Substitutions in a minibinder against a serine/threonine protein kinase from Amphibalanus amphitrite

The starting design was a 75-residue minibinder that rested its second, fourth and fifth helices, together with nearby loops, against a non-specific serine/threonine protein kinase from Amphibalanus amphitrite. None of the binders was made or assayed, and all structures and binding effects are computed predictions.

Target sequence, possibly a single domain of the kinase: MAGLPDRLSAVPQKMLNVSATGATDPDQVLIDLQRELWSRGIVLKQKGYTLRGKVADPLGKAKMSFELEVCMIQSLNVVGIRRKRLEGDAWCYKRICEQVLRLAGQQTAV

Starting binder sequence: MSKVNFKGLSKSARKLIKKFLKKVKKKISKKERKELKKGLRSKKKAKYLASILEQGYSEEDIINGDPFVDLLPDQ

Predicted complex (target, then binder):
């Protein structure tokens, strides 16, 4: 079901909580985000170009939940990642965002 | 007692920050609220928050996004 653009947003060049990548293929960014966070024990559930994940404590209770949206930054013609905390611990969210941005930066470096 | 550093902020900027803190009280944890106020002891962070609020960003976009993370005390 790759290449379905139903929920791929186009955002203006300056938008809060959206970081540019160097990538041009939003479907590949979706795959890379899921792969990398899965390797850190975070399963993302995909709905179109939106990914939702949870971080659990040792008892399996959700400590934090978050959303990533893969979008296009119109003025730059590159993929962007919009980040949003849904619930839970802000410091946990900060660590996840740092990991996401590091992954995004690694893609832009290529 | 407020621990936010309002030095150098206009009256309208102070009102925006106070309104913001009141509005987010129910939307963030007590620990997060304490740490947010601790971070806002910084003039730089208080001014940053004021500028974001003056641009009209919603409370939800701030608390659930990059600005909130940037407003917490530095490690």
């Amino acid at each position: 079901m790759a290449g379905l653009p139903d929920r791929l947003s186009a955002v203006p060049q300056k938008m809060l909580n959206v970081s540019a990548t160097g990538a041009t293929d939003p479907d590949q960014v979706l795959i890379d985000l899921q792969r990398e966070l899965w390797s850190r024990g975070i399963v993302l559930k995909q709905k179109g170009y939106t990914l939702r994940g949870k971080v659990a404590d040792p008892l399996g209770k959700a400590k934090m939940s978050f959303e990533l949206e893969v979008c296009m930054i119109q003025s730059l013609n590159v993929v962007g990642i919009r980040r949003k905390r849904l619930e839970g611990d802000a410091w946990c969210y900060k660590r996840i965002c740092e990991q996401v941005l590091r992954l995004a930066g690694q893609q832009t470096a290529v | 007692m407020s621990k936010v550093n309002f030095k150098g902020l206009s009256k309208s900027a102070r009102k925006l920050i106070k309104k913001f803190l009141k509005k987010v009280k129910k939307k963030i944890s007590k620990k997060e609220r304490k740490e947010l106020k601790k971070g806002l002891r910084s003039k730089k962070k208080a001014k940053y928050l004021a500028s974001i609020l003056e641009q009209g960003y919603s409370e939800e976009d701030i608390i659930n996004g990059d600005p909130f993370v940037d407003l917490l005390p530095d490690q």

Binder residues Lys31, Glu32, Glu35 and Leu72 gathered around target Trp91, and Glu32 also formed a salt bridge with target Arg85. The binder's Asp61, Ile63, Asn64 and Asp66 made backbone hydrogen bonds to target Asn17 or Arg85, while Asp66 paired with target Arg83. Binder Tyr57 and Pro67 lay against target Leu16, binder Phe68 against target Ala90, and binder Val69 against target Tyr93 and Lys94. Each mutant was built from and compared with the incumbent, the best design up to that point.

The first mutant carried Val69→Ile in the binder's fifth helix, where valine touched the helical target residues Tyr93 and Lys94. The predicted effect was favorable for binding, and the mutant became the incumbent. Ile69 kept both contacts and also reached target Cys97. Its additional carbon probably filled spare room against the target helix while preserving the branched, nonpolar character of valine.

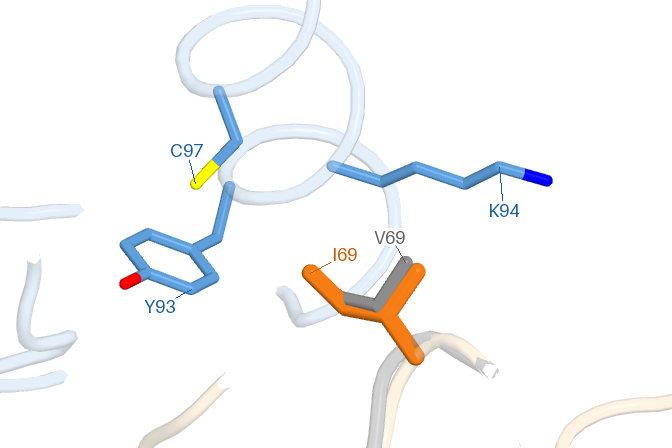
Val69→Ile is shown beside target Tyr93, Lys94 and Cys97, with the old side chain in gray, the new one in orange and target residues in blue. Each close-up shows one of several predicted models, with close polar atoms joined by dashes; the description keeps to bonds found in a majority of the models.

Lys31→Gly replaced a lysine in the binder's second helix that leaned on target Trp91. The substitution left the design a weaker binder in the prediction and was not retained. Gly31 made no lasting contact with the target. Loss of the lysine's hydrocarbon stem from the indole ring was a likely cause, and the flexibility of glycine may also have loosened the helix.

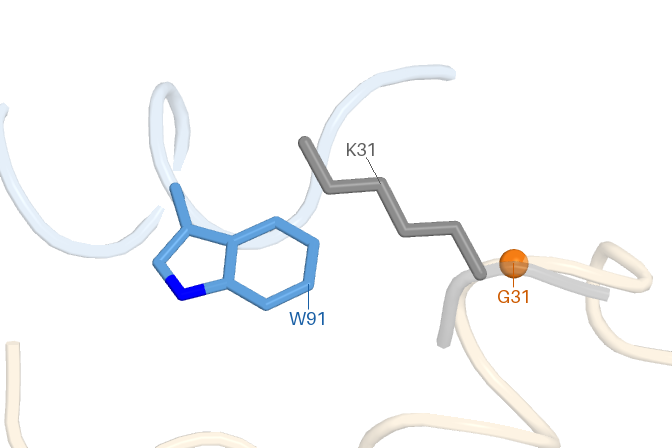
Binder Lys31→Gly is shown with target Trp91.

Leu72→His altered a binder loop residue that also rested on target Trp91. The complex was predicted to bind far less tightly than the incumbent, which was kept. The mutant could not be placed reliably on the target, so its contacts were unknown. A flat, polar imidazole was plausibly a poor replacement for leucine as a nonpolar partner of the tryptophan.

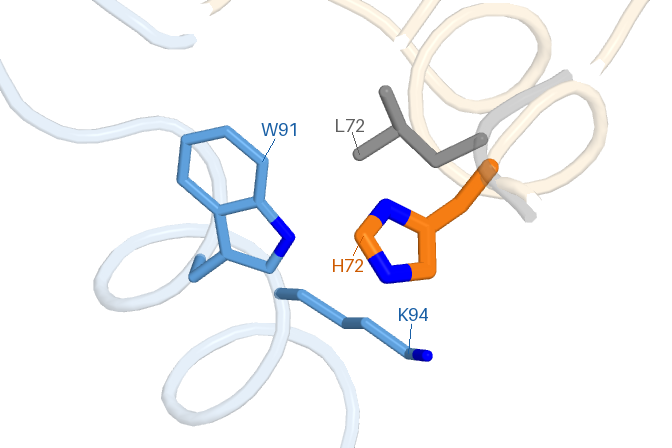
The Leu72→His mutant is overlaid on the earlier design's pose, with target Trp91 and Lys94.

Asp66→Glu lengthened the acid in the binder's fifth helix that bridged to target Arg83 and hydrogen-bonded through its backbone to target Asn17. With this substitution, the binder was expected to hold the target much less firmly, and Asp66 stayed. No dependable binding arrangement emerged. Because the charge was unchanged, the result suggested that the exact position of the carboxylate mattered.

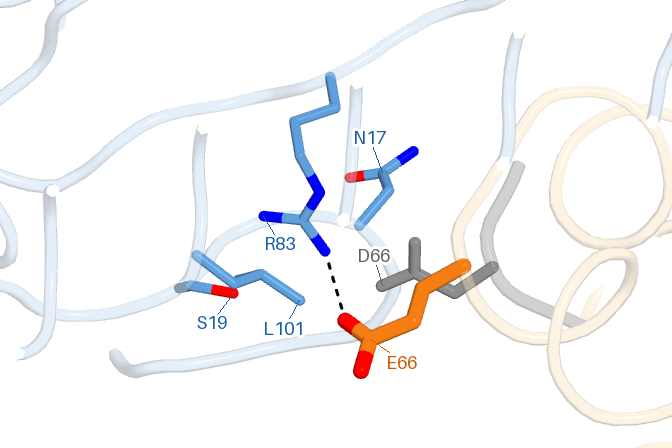
Binder Asp66→Glu is shown with target Asn17, Ser19, Arg83 and Leu101.

The next change was Asn64→Phe in the binder's fourth helix, where asparagine lay against target Arg85 and shared a backbone-to-backbone hydrogen bond with it. The computed verdict was strongly destabilizing for binding, and the incumbent stood. The mutant's position on the target was uncertain. Phenylalanine has the same backbone groups, but its bulky ring may have prevented the close approach that such a bond requires.

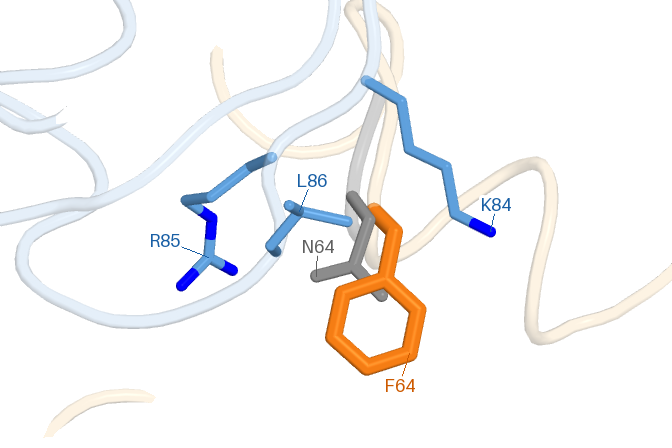
Binder Asn64→Phe is shown with target Lys84, Arg85 and Leu86.

Asn64→Met placed a flexible, unbranched side chain at the same site beside target Arg85. It greatly weakened predicted binding and was dropped. Again the model gave no trustworthy complex. Ring bulk alone therefore seemed an insufficient explanation, and the short length or the polarity of asparagine probably mattered.

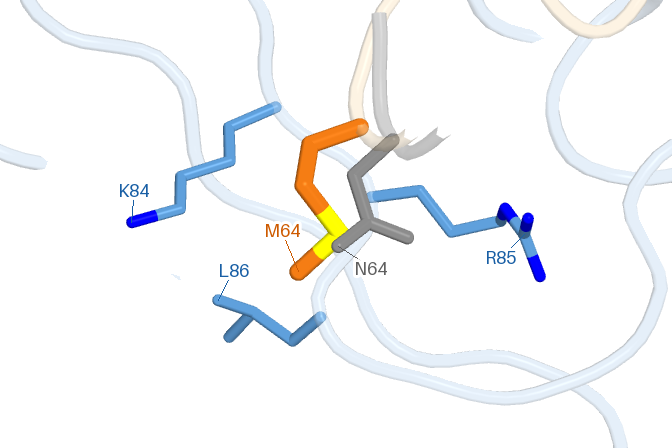
Binder Asn64→Met is shown with target Lys84, Arg85 and Leu86.

Asp61→Leu exchanged an acid for a nonpolar residue in the binder's fourth helix, at a position whose backbone hydrogen-bonded to target Asn17. The modelled effect was highly unfavorable for binding, and Asp61 was kept. No reliable interface was obtained, and the original backbone contact did not explain such sensitivity to the side chain. Aspartate may have supported the local fold or complemented the basic target surface.

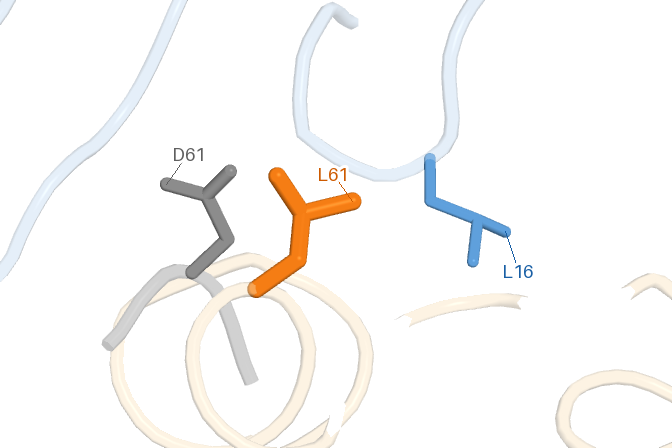
Binder Asp61→Leu is shown with target Leu16.

Asp66→Tyr put a neutral aromatic residue in place of the binder aspartate that engaged target Arg83 and Asn17. It left the design a far weaker predicted binder, and the incumbent was unchanged. The binding mode was unresolved. Tyrosine cannot form the salt bridge and, like glutamate, is larger than aspartate, so both results were consistent with a need for a short acid.

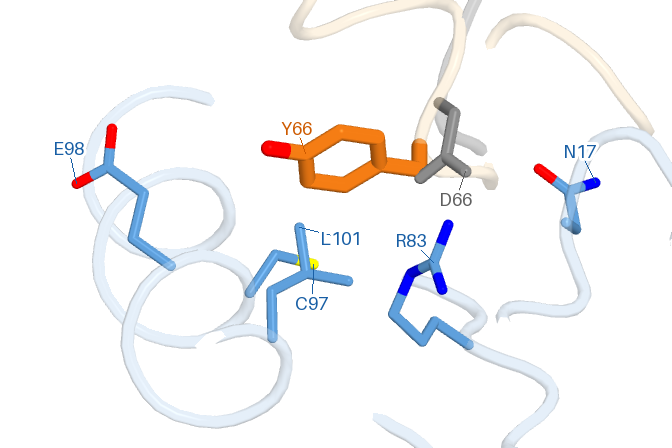
Binder Asp66→Tyr is shown with target Asn17, Arg83, Cys97, Glu98 and Leu101.

Tyr57→Val/Asp66→Thr shrank a binder loop residue that touched target Leu16 and replaced the acidic partner of target Arg83 with a small, neutral side chain. The complex was computed to bind much less tightly than the incumbent, and neither substitution was carried forward. Its contacts could not be assigned with confidence. Loss of the charge, reduced cover over target Leu16, or both could have been responsible.

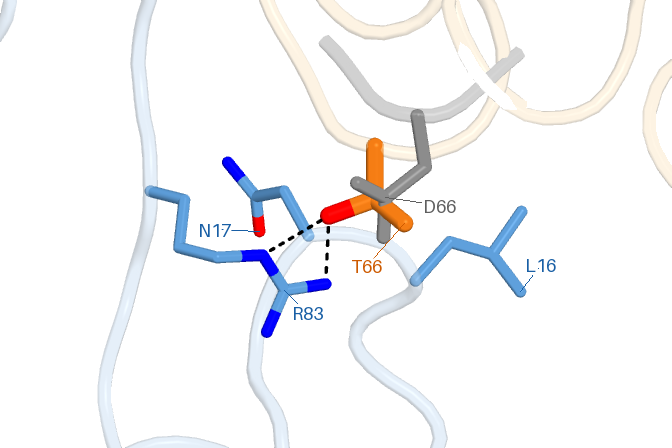
Asp66→Thr from the double mutant is shown with target Leu16, Asn17 and Arg83.

Asn64→Gln kept the amide of the binder residue adjoining target Arg85 but extended it by a methylene group. With glutamine, the binder was predicted to hold the target far less firmly, so Asn64 remained. No credible placement was found. Since aromatic, flexible nonpolar and amide replacements all fared badly, the compact shape of asparagine appeared important, perhaps for setting the backbone against the target.

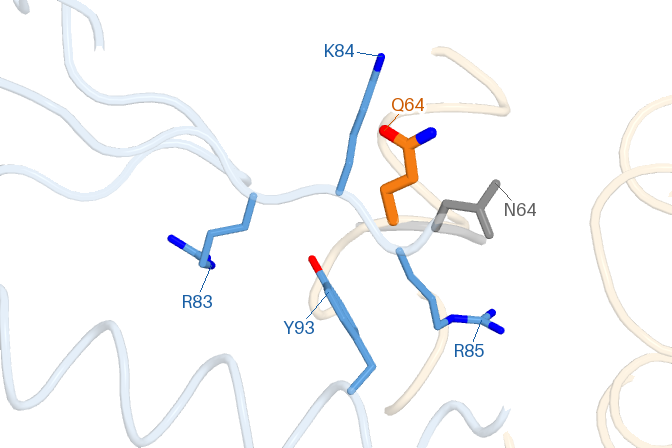
Binder Asn64→Gln is shown with target Arg83, Lys84, Arg85 and Tyr93.

Lys31→Glu reversed the charge of the binder residue lying along target Trp91. The change was predicted to destabilize binding and was not adopted. Glu31 only grazed the tryptophan. As with glycine, diminished packing offered a likely explanation, although both mutants also lost the positive charge and the two effects could not be separated.

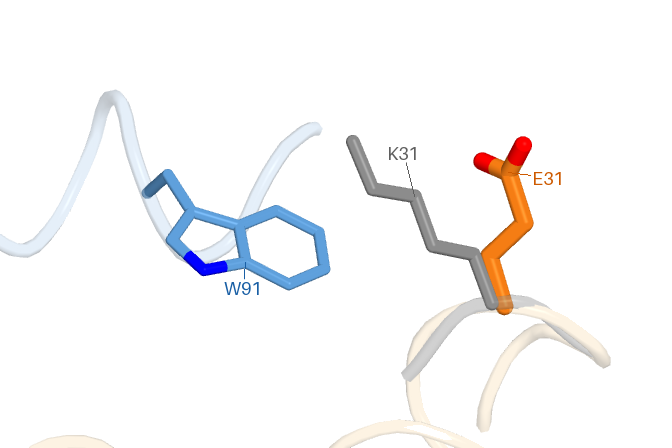
Binder Lys31→Glu is shown with target Trp91.

Glu32→Asp/Pro67→Ala changed the binder's second and fifth helices together. Glu32 had bridged to target Arg85, hydrogen-bonded to the backbone of target Ala90 and touched both that alanine and target Trp91, while Pro67 had rested on target Leu16. The pair sharply weakened modelled binding, and the incumbent was retained. The mutant had no well-defined position on the target. Either the shorter acid or the missing proline ring might have caused the loss.

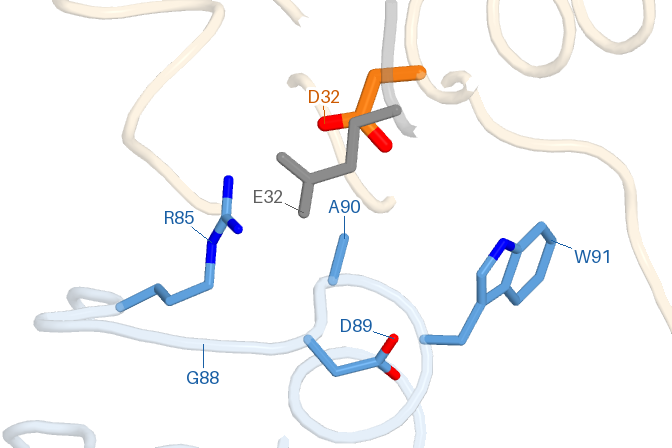
Glu32→Asp from the double mutant is shown with target Arg85, Gly88, Asp89, Ala90 and Trp91.

Glu35→Asp shortened another acid in the binder's second helix, one that lay against target Trp91. The computed effect was favorable for binding, and the new incumbent carried Asp35 along with Ile69. Asp35 still touched the tryptophan and now hydrogen-bonded to it, probably because the shorter chain presented its carboxylate to the indole NH. The surrounding contacts also shifted. Binder Leu72 reached target Ala90 and binder Pro73 reached target Trp91, whereas binder Lys31 left the tryptophan and binder Glu32 ceased packing against either target residue. The gain may have reflected this rearrangement as well as the new bond.

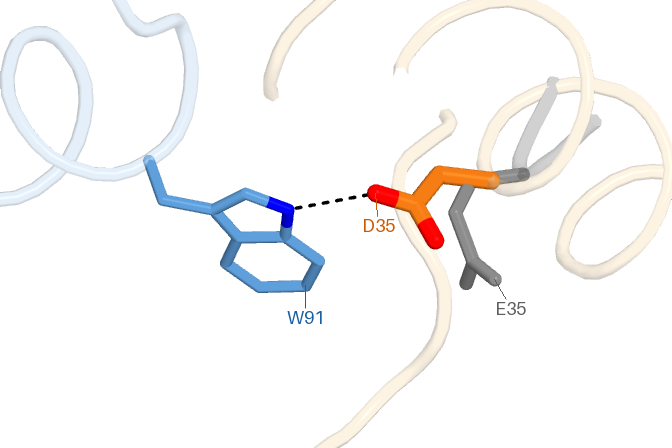
Binder Glu35→Asp is shown with target Trp91.

Glu32→Asp/Lys37→Ile combined two substitutions in the binder's second helix. By this stage Glu32 retained only its salt bridge to target Arg85, and Lys37 had no persistent target contact. The pair left the design a much stronger predicted binder, and both were carried forward. Asp32 preserved the bridge, Ile37 made no steady contact, and binder Lys31 gained a salt bridge to target Asp89. A small shift of the helix may have allowed both ion pairs, but neither substitution could be credited alone. Tolerance of Asp32 here cast suspicion on Pro67→Ala in the earlier pair, although that mutant had also lacked Asp35 and Ile37.

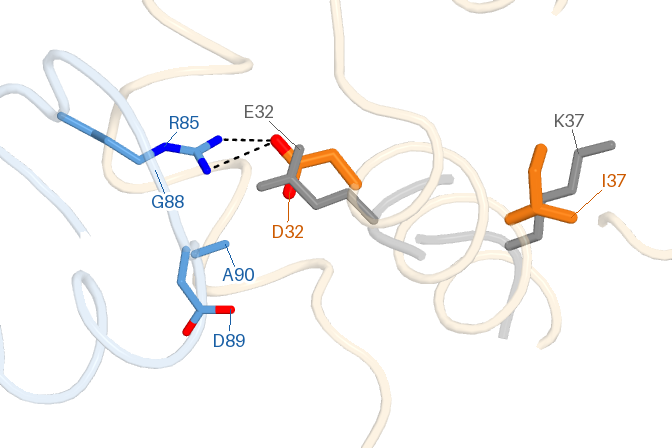
Binder Glu32→Asp/Lys37→Ile is shown with target Arg85, Gly88, Asp89 and Ala90.

Gly65→Phe/Phe68→Tyr enlarged a binder loop glycine that brushed target Asn17 and Tyr93, and added a hydroxyl to the fifth-helix ring resting on target Ala90. The complex was expected to bind far less tightly than the incumbent, and both substitutions were discarded. Its geometry could not be established. A large residue may have crowded or strained the glycine turn, or the hydroxyl may have been buried without a partner.

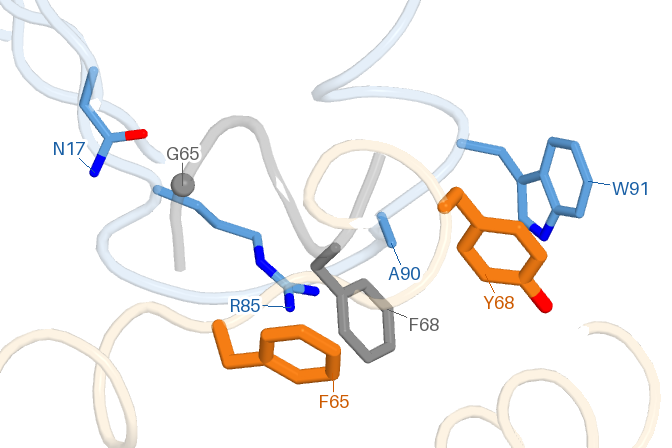
The Gly65→Phe/Phe68→Tyr mutant is overlaid on the earlier design's pose, with target Asn17, Arg85, Ala90 and Trp91.

Pro67→Lys replaced the proline near the start of the binder's fifth helix, which contacted target Leu16. With lysine, the modelled binder held the target much less firmly, and Pro67 was kept. Lys67 still touched the leucine, and binder Asp61 now did too, so the contacts did not account for the loss. The rigidity of proline may have helped organize this segment, or a positive charge may have been unwelcome near the target's arginines.

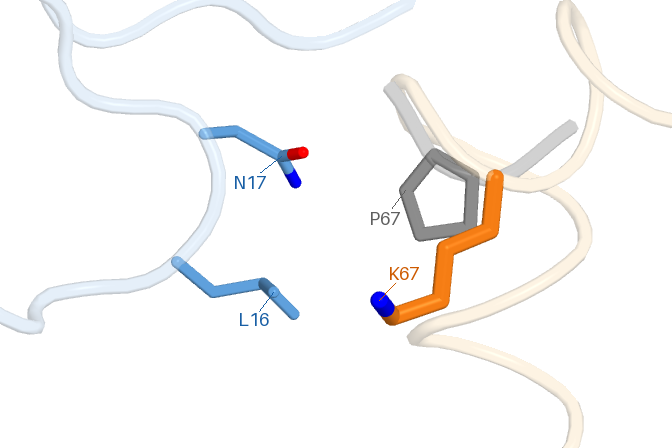
Binder Pro67→Lys is shown with target Leu16 and Asn17.

Gln75→Glu converted the side-chain amide of the binder's C-terminal residue, which in the incumbent lay against target Trp91, into an acid. The predicted verdict was roughly neutral for binding, and Gln75 stayed. Glu75 kept the tryptophan contact and added a salt bridge to target Arg95. An ion pair at a chain end, probably mobile and exposed to water, may have contributed little.

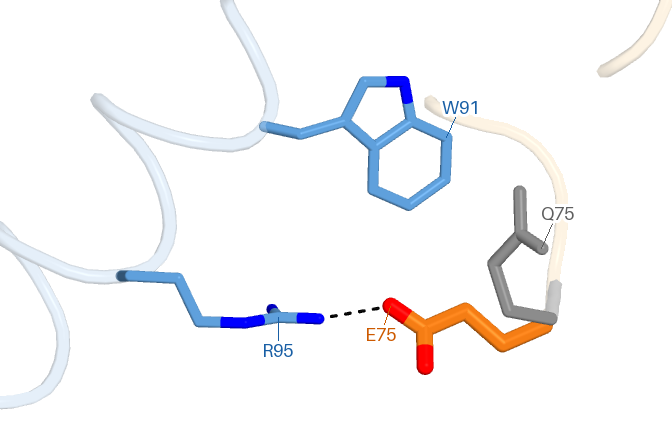
Binder Gln75→Glu is shown with target Trp91 and Arg95.

The best design overall was Glu32→Asp/Glu35→Asp/Lys37→Ile/Val69→Ile. It was predicted to bind far better than the starting design, and its interface was modelled with confidence.

Final binder sequence: MSKVNFKGLSKSARKLIKKFLKKVKKKISKKDRKDLIKGLRSKKKAKYLASILEQGYSEEDIINGDPFIDLLPDQ

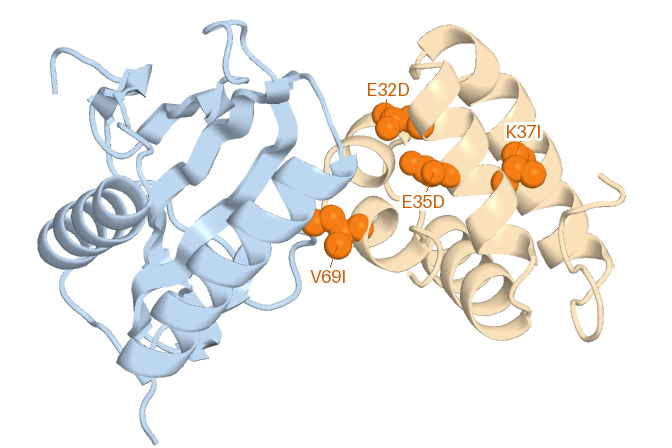
The whole final complex is shown with the target in pale blue, the binder in pale orange and the side chains that differ from the start as orange spheres.

Taken together, the predictions favored a binder that covered the target helix from Ala90 to Cys97 with nonpolar side chains. Binder Phe68, Leu72 and Pro73 served this role, and isoleucine reached further than valine at position 69. Binder Asp35 added a hydrogen bond to target Trp91, while binder Tyr57 and Pro67 covered target Leu16. The favored charge pattern placed short acids at binder positions 32 and 66, opposite target Arg85 and Arg83, and lysine at position 31, opposite target Asp89. Binder Ile37 accompanied a large predicted gain, but its own role remained unknown.

The predictions also favored preserving the binder segment from Asp61 to Pro67, whose backbone bonded to target Asn17 and Arg85, since every mutant that altered it fared far worse. The changes to avoid were longer side chains at binder positions 64 and 66, even chemically similar ones, along with leucine at 61, lysine at 67, histidine at 72, and glycine or glutamate at 31.